User: The target is an FeS cluster biogenesis domain-containing protein from Bacillaceae: MTIKIDQNAFKWFEQEFDTPKPFHIRLYPQYAGFGDKNKGYSLAFSLEAPAIAAEQQEIDGITFFVESNDTWFFDETDVELKLSDISGELFANYIEHN

The starting binder is a nanobody: EVQLVESGGGVVQPGGSLRLSCAASGFTFNIGRMYWYRQAAGIERELIASISYSGIMIYVDSVKGRFTISRDNSENTMYLQMNSLRAEDTGLYYCARRVVDDDGDDDDPLSFKDYWGQGTLVTVSS

Structure prediction before any mutation:
Amino acid sequence: MTIKIDQNAFKWFEQEFDTPKPFHIRLYPQYAGFGDKNKGYSLAFSLEAPAIAAEQQEIDGITFFVESNDTWFFDETDVELKLSDISGELFANYIEHN
Amino acid sequence: EVQLVESGGGVVQPGGSLRLSCAASGFTFNIGRMYWYRQAAGIERELIASISYSGIMIYVDSVKGRFTISRDNSENTMYLQMNSLRAEDTGLYYCARRVVDDDGDDDDPLSFKDYWGQGTLVTVSS
Repeated sequence: MTIKIDQNAFKWFEQEFDTPKPFHIRLYPQYAGFGDKNKGYSLAFSLEAPAIAAEQQEIDGITFFVESNDTWFFDETDVELKLSDISGELFANYIEHN
Repeated sequence: EVQLVESGGGVVQPGGSLRLSCAASGFTFNIGRMYWYRQAAGIERELIASISYSGIMIYVDSVKGRFTISRDNSENTMYLQMNSLRAEDTGLYYCARRVVDDDGDDDDPLSFKDYWGQGTLVTVSS
């Protein structure tokens, strides 16, 4: 799996956290009672340093990563982070491997 | 006419728990991302967590694993479950909502307007 971050989503993350660079953003599943990919789990983000990252992507001082214990949520997909032009909301687009 | 009203603050001992609520009213659309911020005395407000309408959650490191954000879209209410509270969690907790402001005229595709509640005080004291 890979992590892709669209330019507008990256700017959104820069503004969302009031933390000086460099910093790290973990992508992980959290139970929410609903979700697109696995019933009951939704994508969550946390400002934290990696322990054992399975995948990471660094852009301009920000590292987006997935821990090896969380790869089950992303299996068979790449994740693309995007910002809605209409709502201004962050969303994830999951792209299947063939 | 737009209102965000926080509740659930109080005095609690270290290791204790509190559940905060934020009721939103007066918005034309109830689909925006909602935020929890906190402010300790003499410090700028800091983001602690946020949740989208669809349930995408964001946490800062200092609260991850201790705080859980959630929302009930049918009641237009957001919650923050705070466990394992520490003295450094003491502060005024604000609910906020960010809405797209497309009145910009300098070719910025997105700008945002923030709405804030009045805050609810949380004191963690032995």

Where does it sit on the target?

Reply: Every structure and binding effect here is computed, not measured, and residues are numbered sequentially along each chain. The binder's CDR2 lies along a target strand, pairing its backbone with target Leu43, Phe45 and Leu47. Its side chains reach a hydrophobic patch that includes target Trp12, Phe17 and Phe45. CDR1 meets the target's acidic Glu16 and Glu89, and CDR3 rests by target Ser87 and Gly88.

User: The first step makes Ser52His and Ile58Trp in CDR2. Ser52 grazes target Glu89, while Ile58 sits against target Trp12, Phe17 and Phe45. Does the pair raise, lower or preserve predicted binding?

Reply: It lowers predicted binding, so the start remains the running best. The variant has no reliable placement on the target. Both side chains grow, so crowding is plausible, but their effects cannot be separated.

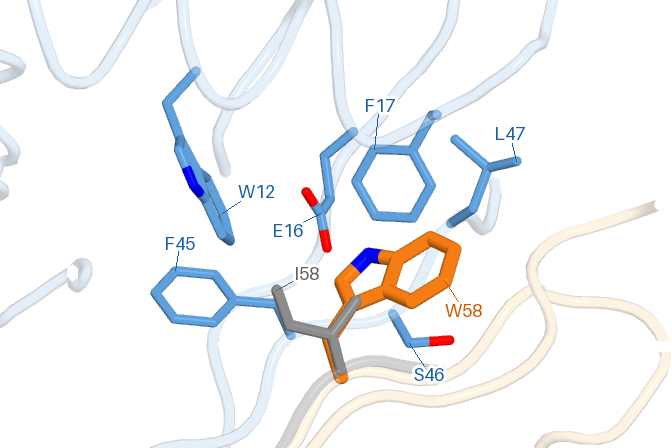
Ile58Trp laid onto the earlier pose, with the old side chain gray, the new one orange, and target residues including Trp12, Phe17 and Phe45 blue. Each close-up shows one of several predicted models, with close polar atoms joined by dashes; the text counts only contacts that most of the models share.

User: Gly55 in CDR2 lightly brushes target Phe34, Ser42 and Leu43. Does predicted binding rise after Gly55Phe?

Reply: Yes, it is predicted to rise greatly, and this becomes the running best. Phe55 rests on target Asn38. In CDR3, Leu110 gains contact with target Lys11 and Trp12, and Phe112 with Trp12, while binder Asp61 no longer sits near the like charge of target Glu48. The ring probably covers surface that glycine cannot reach and may help seat the whole binder.

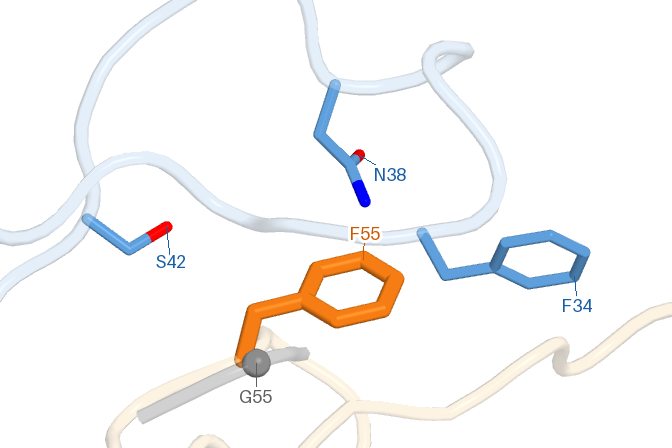
Gly55Phe with target Phe34, Asn38 and Ser42.

User: Asp114 in CDR3 has no consistent target contact. Does Asp114Asn show enhanced predicted affinity over the running best?

Reply: No, predicted affinity is comparable, and the change is not kept. Asn114 also stays clear of the target, which probably explains why the charge matters little. Binder Lys64 moves away from target Arg26 and Tyr28.

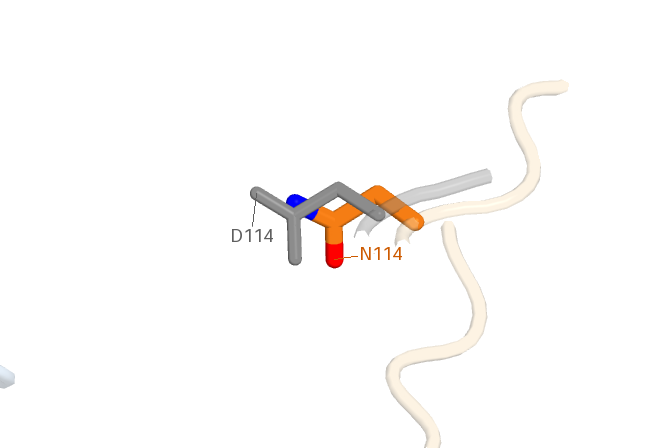
Asp114Asn, with no target residue near enough to draw.

User: Arg33 in CDR1 lies on target Trp12 and forms a salt bridge and a backbone hydrogen bond with target Glu89. Phe55 touches target Asn38. What do Arg33Thr and Phe55Gly do together?

Reply: They lower computed binding and are dropped. Thr33 hydrogen-bonds to target Glu89 without the salt bridge, and the Gly55 backbone bonds to target Ser42. Among other shifts, binder Tyr35 loses its hydrogen bond to target Glu16. Removing the helpful ring could account for the decline, so this says little about Arg33.

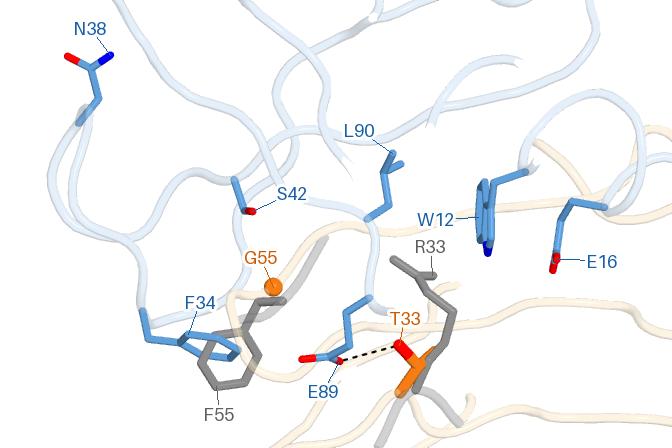
Arg33Thr and Phe55Gly with target residues including Trp12, Asn38, Ser42 and Glu89.

User: In the running best, Ser52 rests against target Glu89 and Phe55 against target Asn38. Is binding expected to rise after Ser52Thr and Phe55Gly?

Reply: No, it is expected to fall sharply, and neither is kept. No dependable pose emerges. This variant differs from the start only by Thr52, which suggests that even one added methyl group fits poorly there.

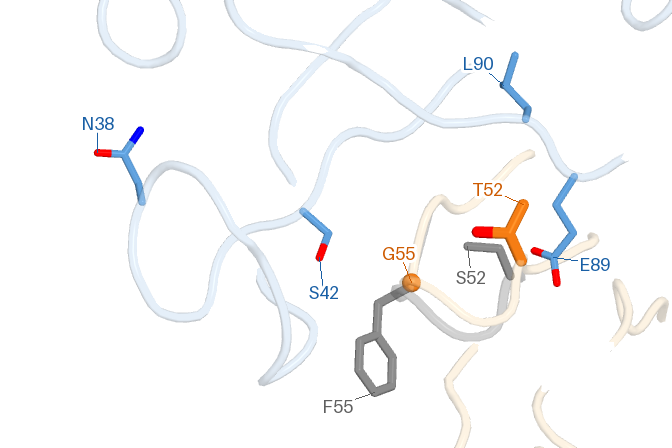
Phe55Gly and Ser52Thr with target Asn38, Ser42, Glu89 and Leu90.

User: Gly32 in CDR1 skims target Glu89, and Pro109 in CDR3 leans on target Asp85. Do Gly32Lys and Pro109Arg enhance modelled affinity?

Reply: No, modelled affinity is greatly diminished, and the running best stands. Lys32 hardly reaches target Glu89, and Arg109 only grazes target Gln15, so neither charge finds a salt bridge. CDR3 also loses contacts with target Trp12, Leu83 and Ser87. Glycine and proline both influence backbone shape, so either replacement may distort its loop.

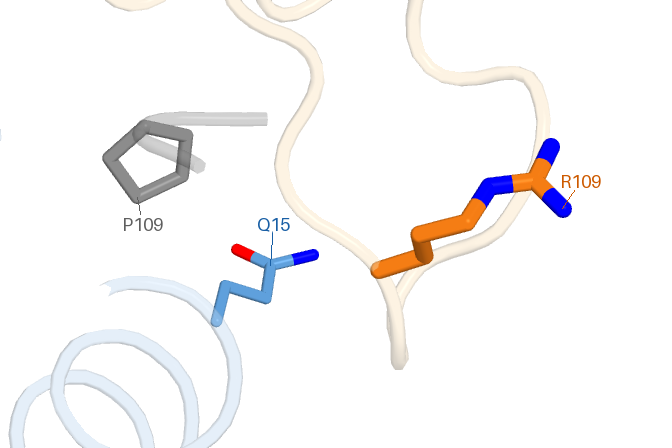
Pro109Arg with target Gln15, the old binder laid onto the new pose.

User: Arg33 touches target Trp12 and pairs with target Glu89, which Ser52 also contacts. Do Arg33Lys and Ser52Phe raise, lower or preserve predicted binding?

Reply: They lower it steeply in the prediction and are discarded. The binder cannot be placed with confidence. Lysine keeps the positive charge, so the bulky ring at 52 is the likelier cause, though the pair does not isolate it.

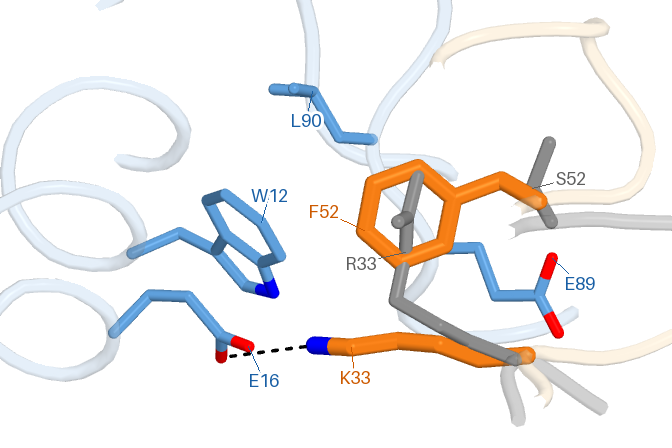
Arg33Lys and Ser52Phe with target Trp12, Glu16, Glu89 and Leu90.

User: Asp106 in CDR3 makes no lasting contact with the target. Does computed binding rise after Asp106Glu?

Reply: No, computed binding stays flat, and Asp106 remains. Glutamate finds no partner either. A slightly longer side chain with the same charge probably matters little away from the interface.

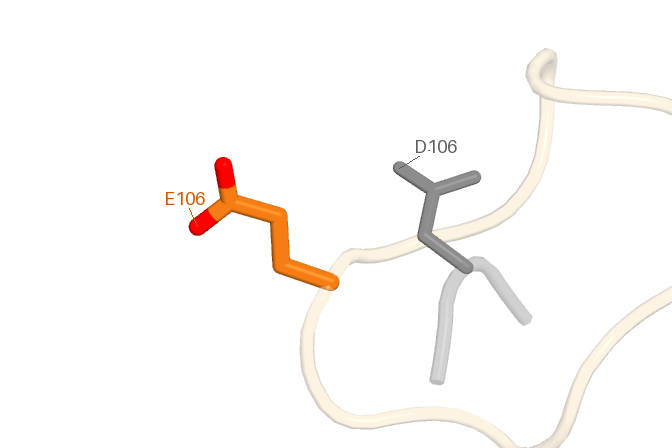
Asp106Glu, the old binder laid onto the new pose, with no target residue near enough to draw.

User: Ser54 in CDR2 just reaches target Ser42, and Ile58 lies among target Trp12, Phe17 and Phe45. Do Ser54Thr and Ile58Arg enhance predicted affinity?

Reply: No, predicted affinity is much diminished, and both are dropped. There is no trustworthy pose to inspect. Burying arginine's charge in a hydrophobic patch is a plausible cost, although Thr54 may contribute.

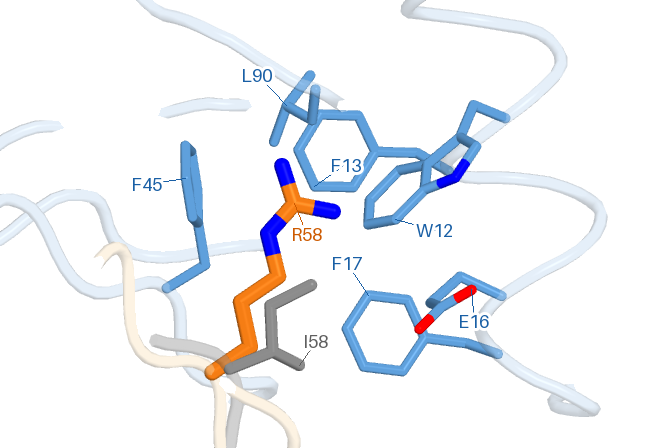
Ile58Arg laid onto the earlier pose, with target residues including Trp12, Phe17 and Phe45.

User: Ser50 in CDR2 has slight contact with target Glu16, and Ser52 sits against target Glu89. How do Ser50Glu and Ser52His affect modelled binding?

Reply: They lower modelled binding severely and are not carried forward. No convincing complex forms. Glu50 could be repelled by target Glu16, His52 could be too large, or both.

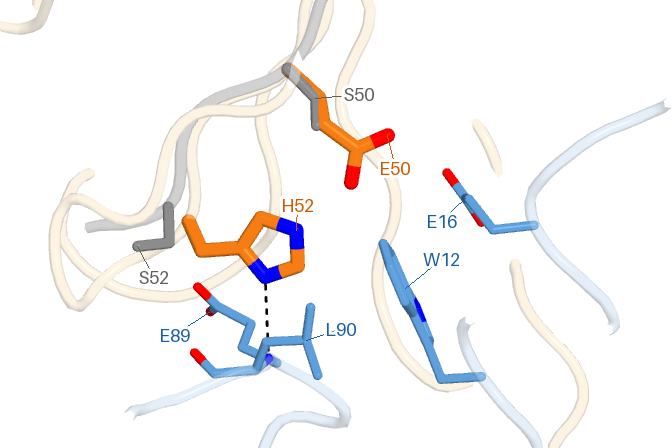
Ser52His and Ser50Glu with target Trp12, Glu16, Glu89 and Leu90.

User: Take the same serines, beside target Glu16 and Glu89. Does predicted binding rise after Ser50Gly and Ser52Tyr?

Reply: No, it is predicted to fall a long way, and both serines stay. The pose is again unresolved. If tyrosine crowds position 52, removing the nearby side chain does not rescue it, and glycine may carry its own cost.

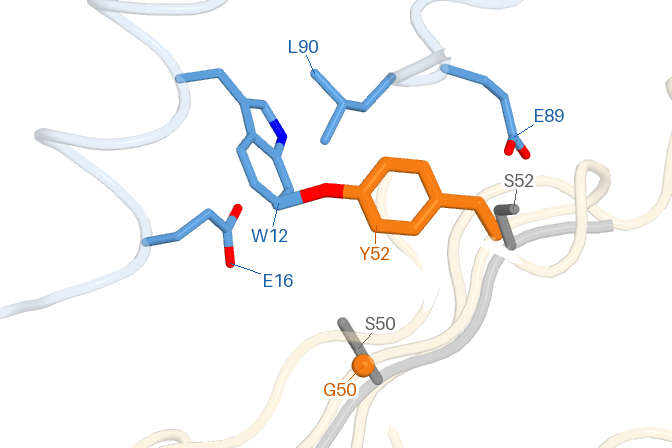
Ser52Tyr and Ser50Gly with target Trp12, Glu16, Glu89 and Leu90.

User: Ser52 contacts target Glu89, while Leu110 in CDR3 nestles against target Lys11, Trp12, Gln15 and Leu83. Do Ser52Asp and Leu110Val enhance expected affinity?

Reply: No, expected affinity is greatly diminished, and neither is retained. With no reliable pose, the cause is uncertain. Aspartate would put a negative charge beside target Glu89, and the shorter valine may reach the target helix less well.

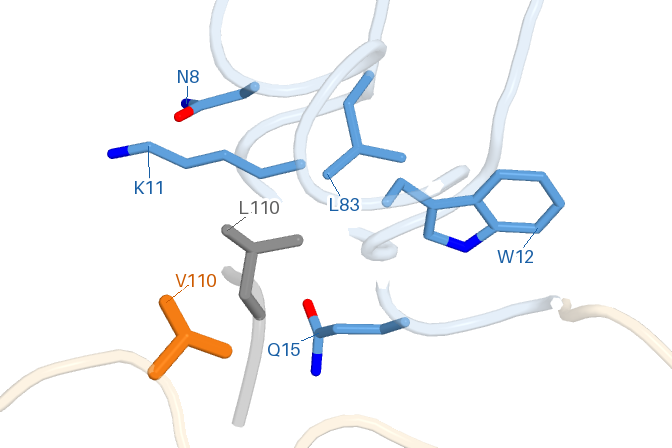
Leu110Val laid onto the earlier pose, with target Asn8, Lys11, Trp12, Gln15 and Leu83.

User: Arg33 engages target Trp12 and Glu89, and Phe112 in CDR3 lies against target Trp12 and Gly88. Do Arg33Gly and Phe112Arg raise, lower or preserve computed binding?

Reply: They lower computed binding, so the running best holds. Arg112 forms a hydrogen bond to target Gln15 and a salt bridge with target Glu16, while Gly33 scarcely meets target Glu89. Binder Tyr35 loses its bond to Glu16. Both changed positions give up target Trp12, and the new polar contacts apparently do not repay the losses.

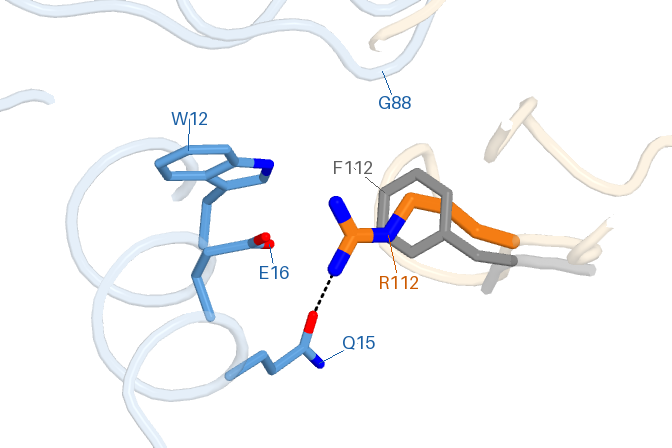
Phe112Arg with target Trp12, Gln15, Glu16 and Gly88.

User: Pro109 rests on target Asp85. Does predicted binding rise after Pro109Leu alone?

Reply: No, predicted binding stays about level, and proline is kept. Leu109 has no steady partner, and binder Leu110 loses contact with target Lys11, Trp12 and Leu83. The contacts do not explain the flat result, unless this stretch of CDR3 contributes little.

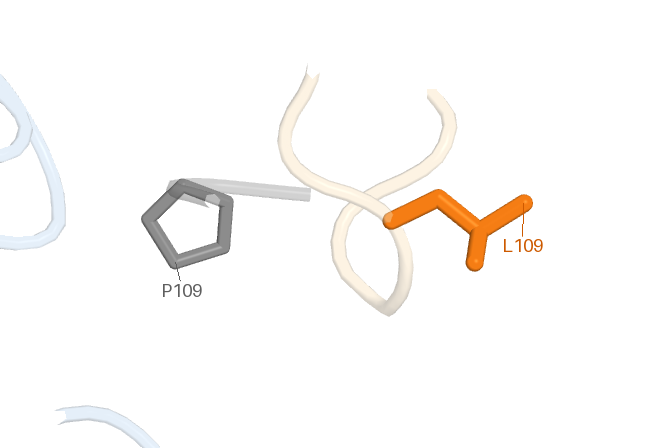
Pro109Leu, the old binder laid onto the new pose, with no target residue near enough to draw.

User: Ile56 in CDR2 fits against target Phe45, Leu90 and Phe91. Does Ile56Leu show enhanced modelled affinity over the running best?

Reply: No, modelled affinity is diminished, and isoleucine stays. Leu56 touches the same residues, while binder Asp61 comes near the like charge of target Glu48. The local contacts do not explain the drop. Isoleucine branches next to the backbone and favors an extended strand, which may suit this segment better.

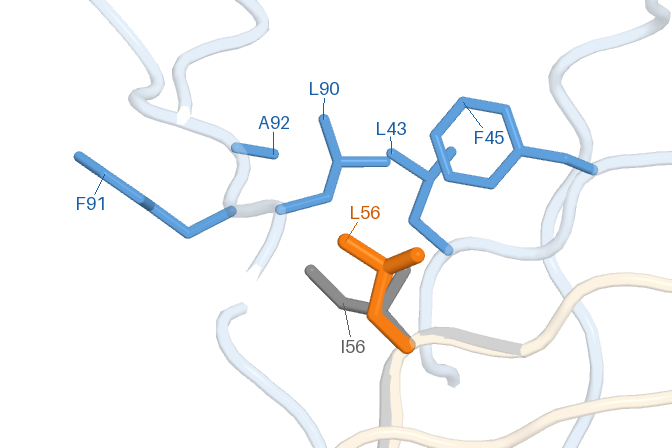
Ile56Leu with target Leu43, Phe45, Leu90, Phe91 and Ala92.

User: At that same position against target Phe45, Leu90 and Phe91, what does Ile56Trp do?

Reply: It lowers predicted binding drastically and is dropped. The variant finds no well-defined pose. Tryptophan is hydrophobic too, but its double ring probably exceeds the available space.

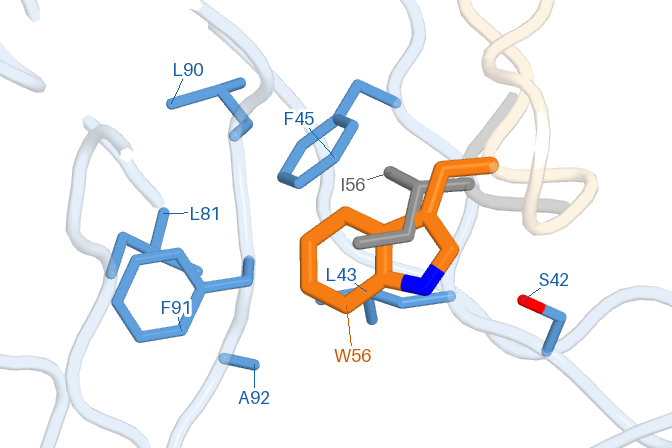
Ile56Trp with target residues including Leu43, Phe45, Leu90 and Phe91.

User: Ser50 only brushes target Glu16. Does computed binding rise after Ser50Ala?

Reply: No, computed binding falls sharply, and serine remains. No credible pose is found, which so slight a contact does not explain. Alanine lacks only the hydroxyl, so that group may support the shape of CDR2 or the polar surroundings of target Glu16.

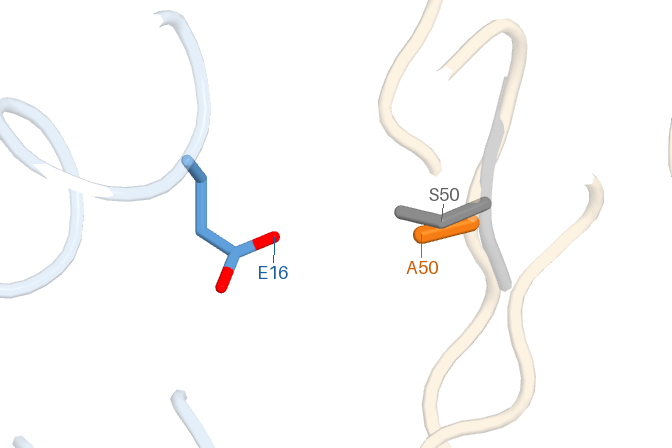
Ser50Ala with target Glu16.

User: Ile58 touches target Trp12, Phe17 and Phe45, and Asp114 has no regular target partner. Do Ile58Leu and Asp114Asn enhance predicted affinity?

Reply: Yes, predicted affinity is enhanced, and both enter the running best. Leu58 keeps target Trp12 and Phe17 and trades Phe45 for Glu16, while Asn114 stays off the target. Binder Ile56 loses target Leu90, and binder Tyr59 loses its backbone bond to target Leu47. Since Asp114Asn alone is neutral, leucine probably supplies the gain, perhaps by fitting better against the target helix.

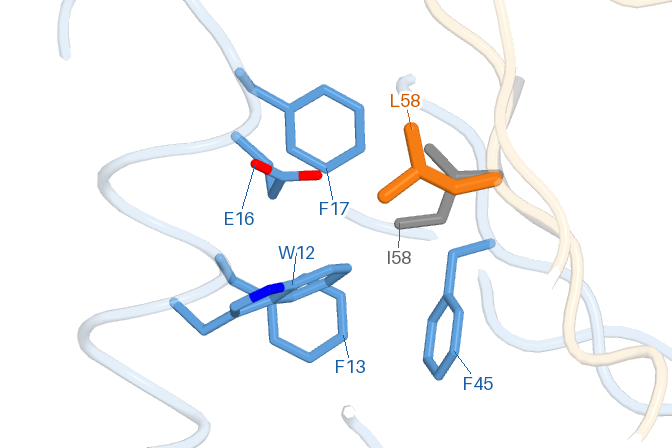
Ile58Leu with target Trp12, Phe13, Glu16, Phe17 and Phe45.

User: In this running best, Ile56 contacts target Phe45 and Phe91. Does Ile56Trp raise, lower or preserve expected binding here?

Reply: It lowers expected binding greatly and is not kept. Once more the binder has no reliable placement, suggesting that Leu58 opens no room for a large ring at 56.

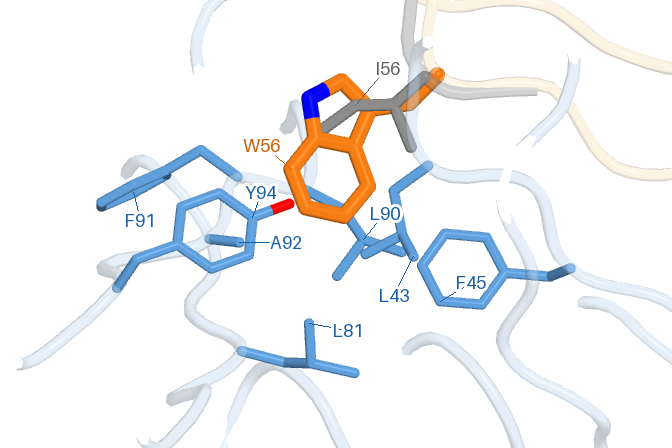
Ile56Trp with target residues including Phe45, Leu90, Phe91 and Tyr94.

User: Which design ranks highest overall?

Reply: The one carrying Gly55Phe, Ile58Leu and Asp114Asn: EVQLVESGGGVVQPGGSLRLSCAASGFTFNIGRMYWYRQAAGIERELIASISYSFIMLYVDSVKGRFTISRDNSENTMYLQMNSLRAEDTGLYYCARRVVDDDGDDDDPLSFKNYWGQGTLVTVSS

Its predicted binding is far better than the start's, and its modelled interface is moderately confident. Here Phe55 lies against target Phe34 instead of Asn38 and makes a backbone hydrogen bond to target Ser42.

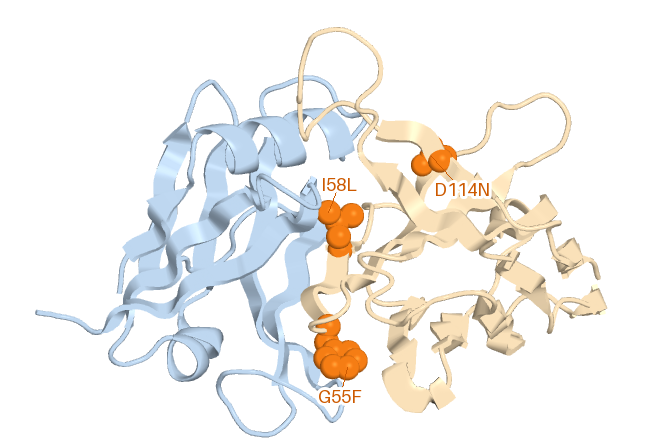
The whole final complex, with the target pale blue, the binder pale orange and the side chains that differ from the start as orange spheres.

User: What does this target want from a binder?

Reply: The predictions favor an interface built on CDR2, with binder Met57 and Tyr59 pairing their backbones with the target strand at Leu43 and Phe45. Around them, they favor hydrophobic side chains of particular shapes: phenylalanine over glycine at 55, isoleucine at 56 against target Phe45 and Phe91, and leucine at 58 against target Trp12 and Phe17. Small, polar serine is preferred at binder positions 50 and 52.

Modelled salt bridges surround this core, from binder Arg33, Lys64 and Arg98 to target Glu89, Glu48 and Glu16 respectively, though no step establishes their separate worth. Binder positions 106, 109 and 114 tolerate the single changes tried.

The predictions argue against tryptophan or even leucine at 56, and against removing the hydroxyl at 50. Mostly from paired changes, and so less firmly, they also argue against added bulk or negative charge at 52, a large ring or a positive charge at 58, and placing positive charges at both 32 and 109, where they find no partner.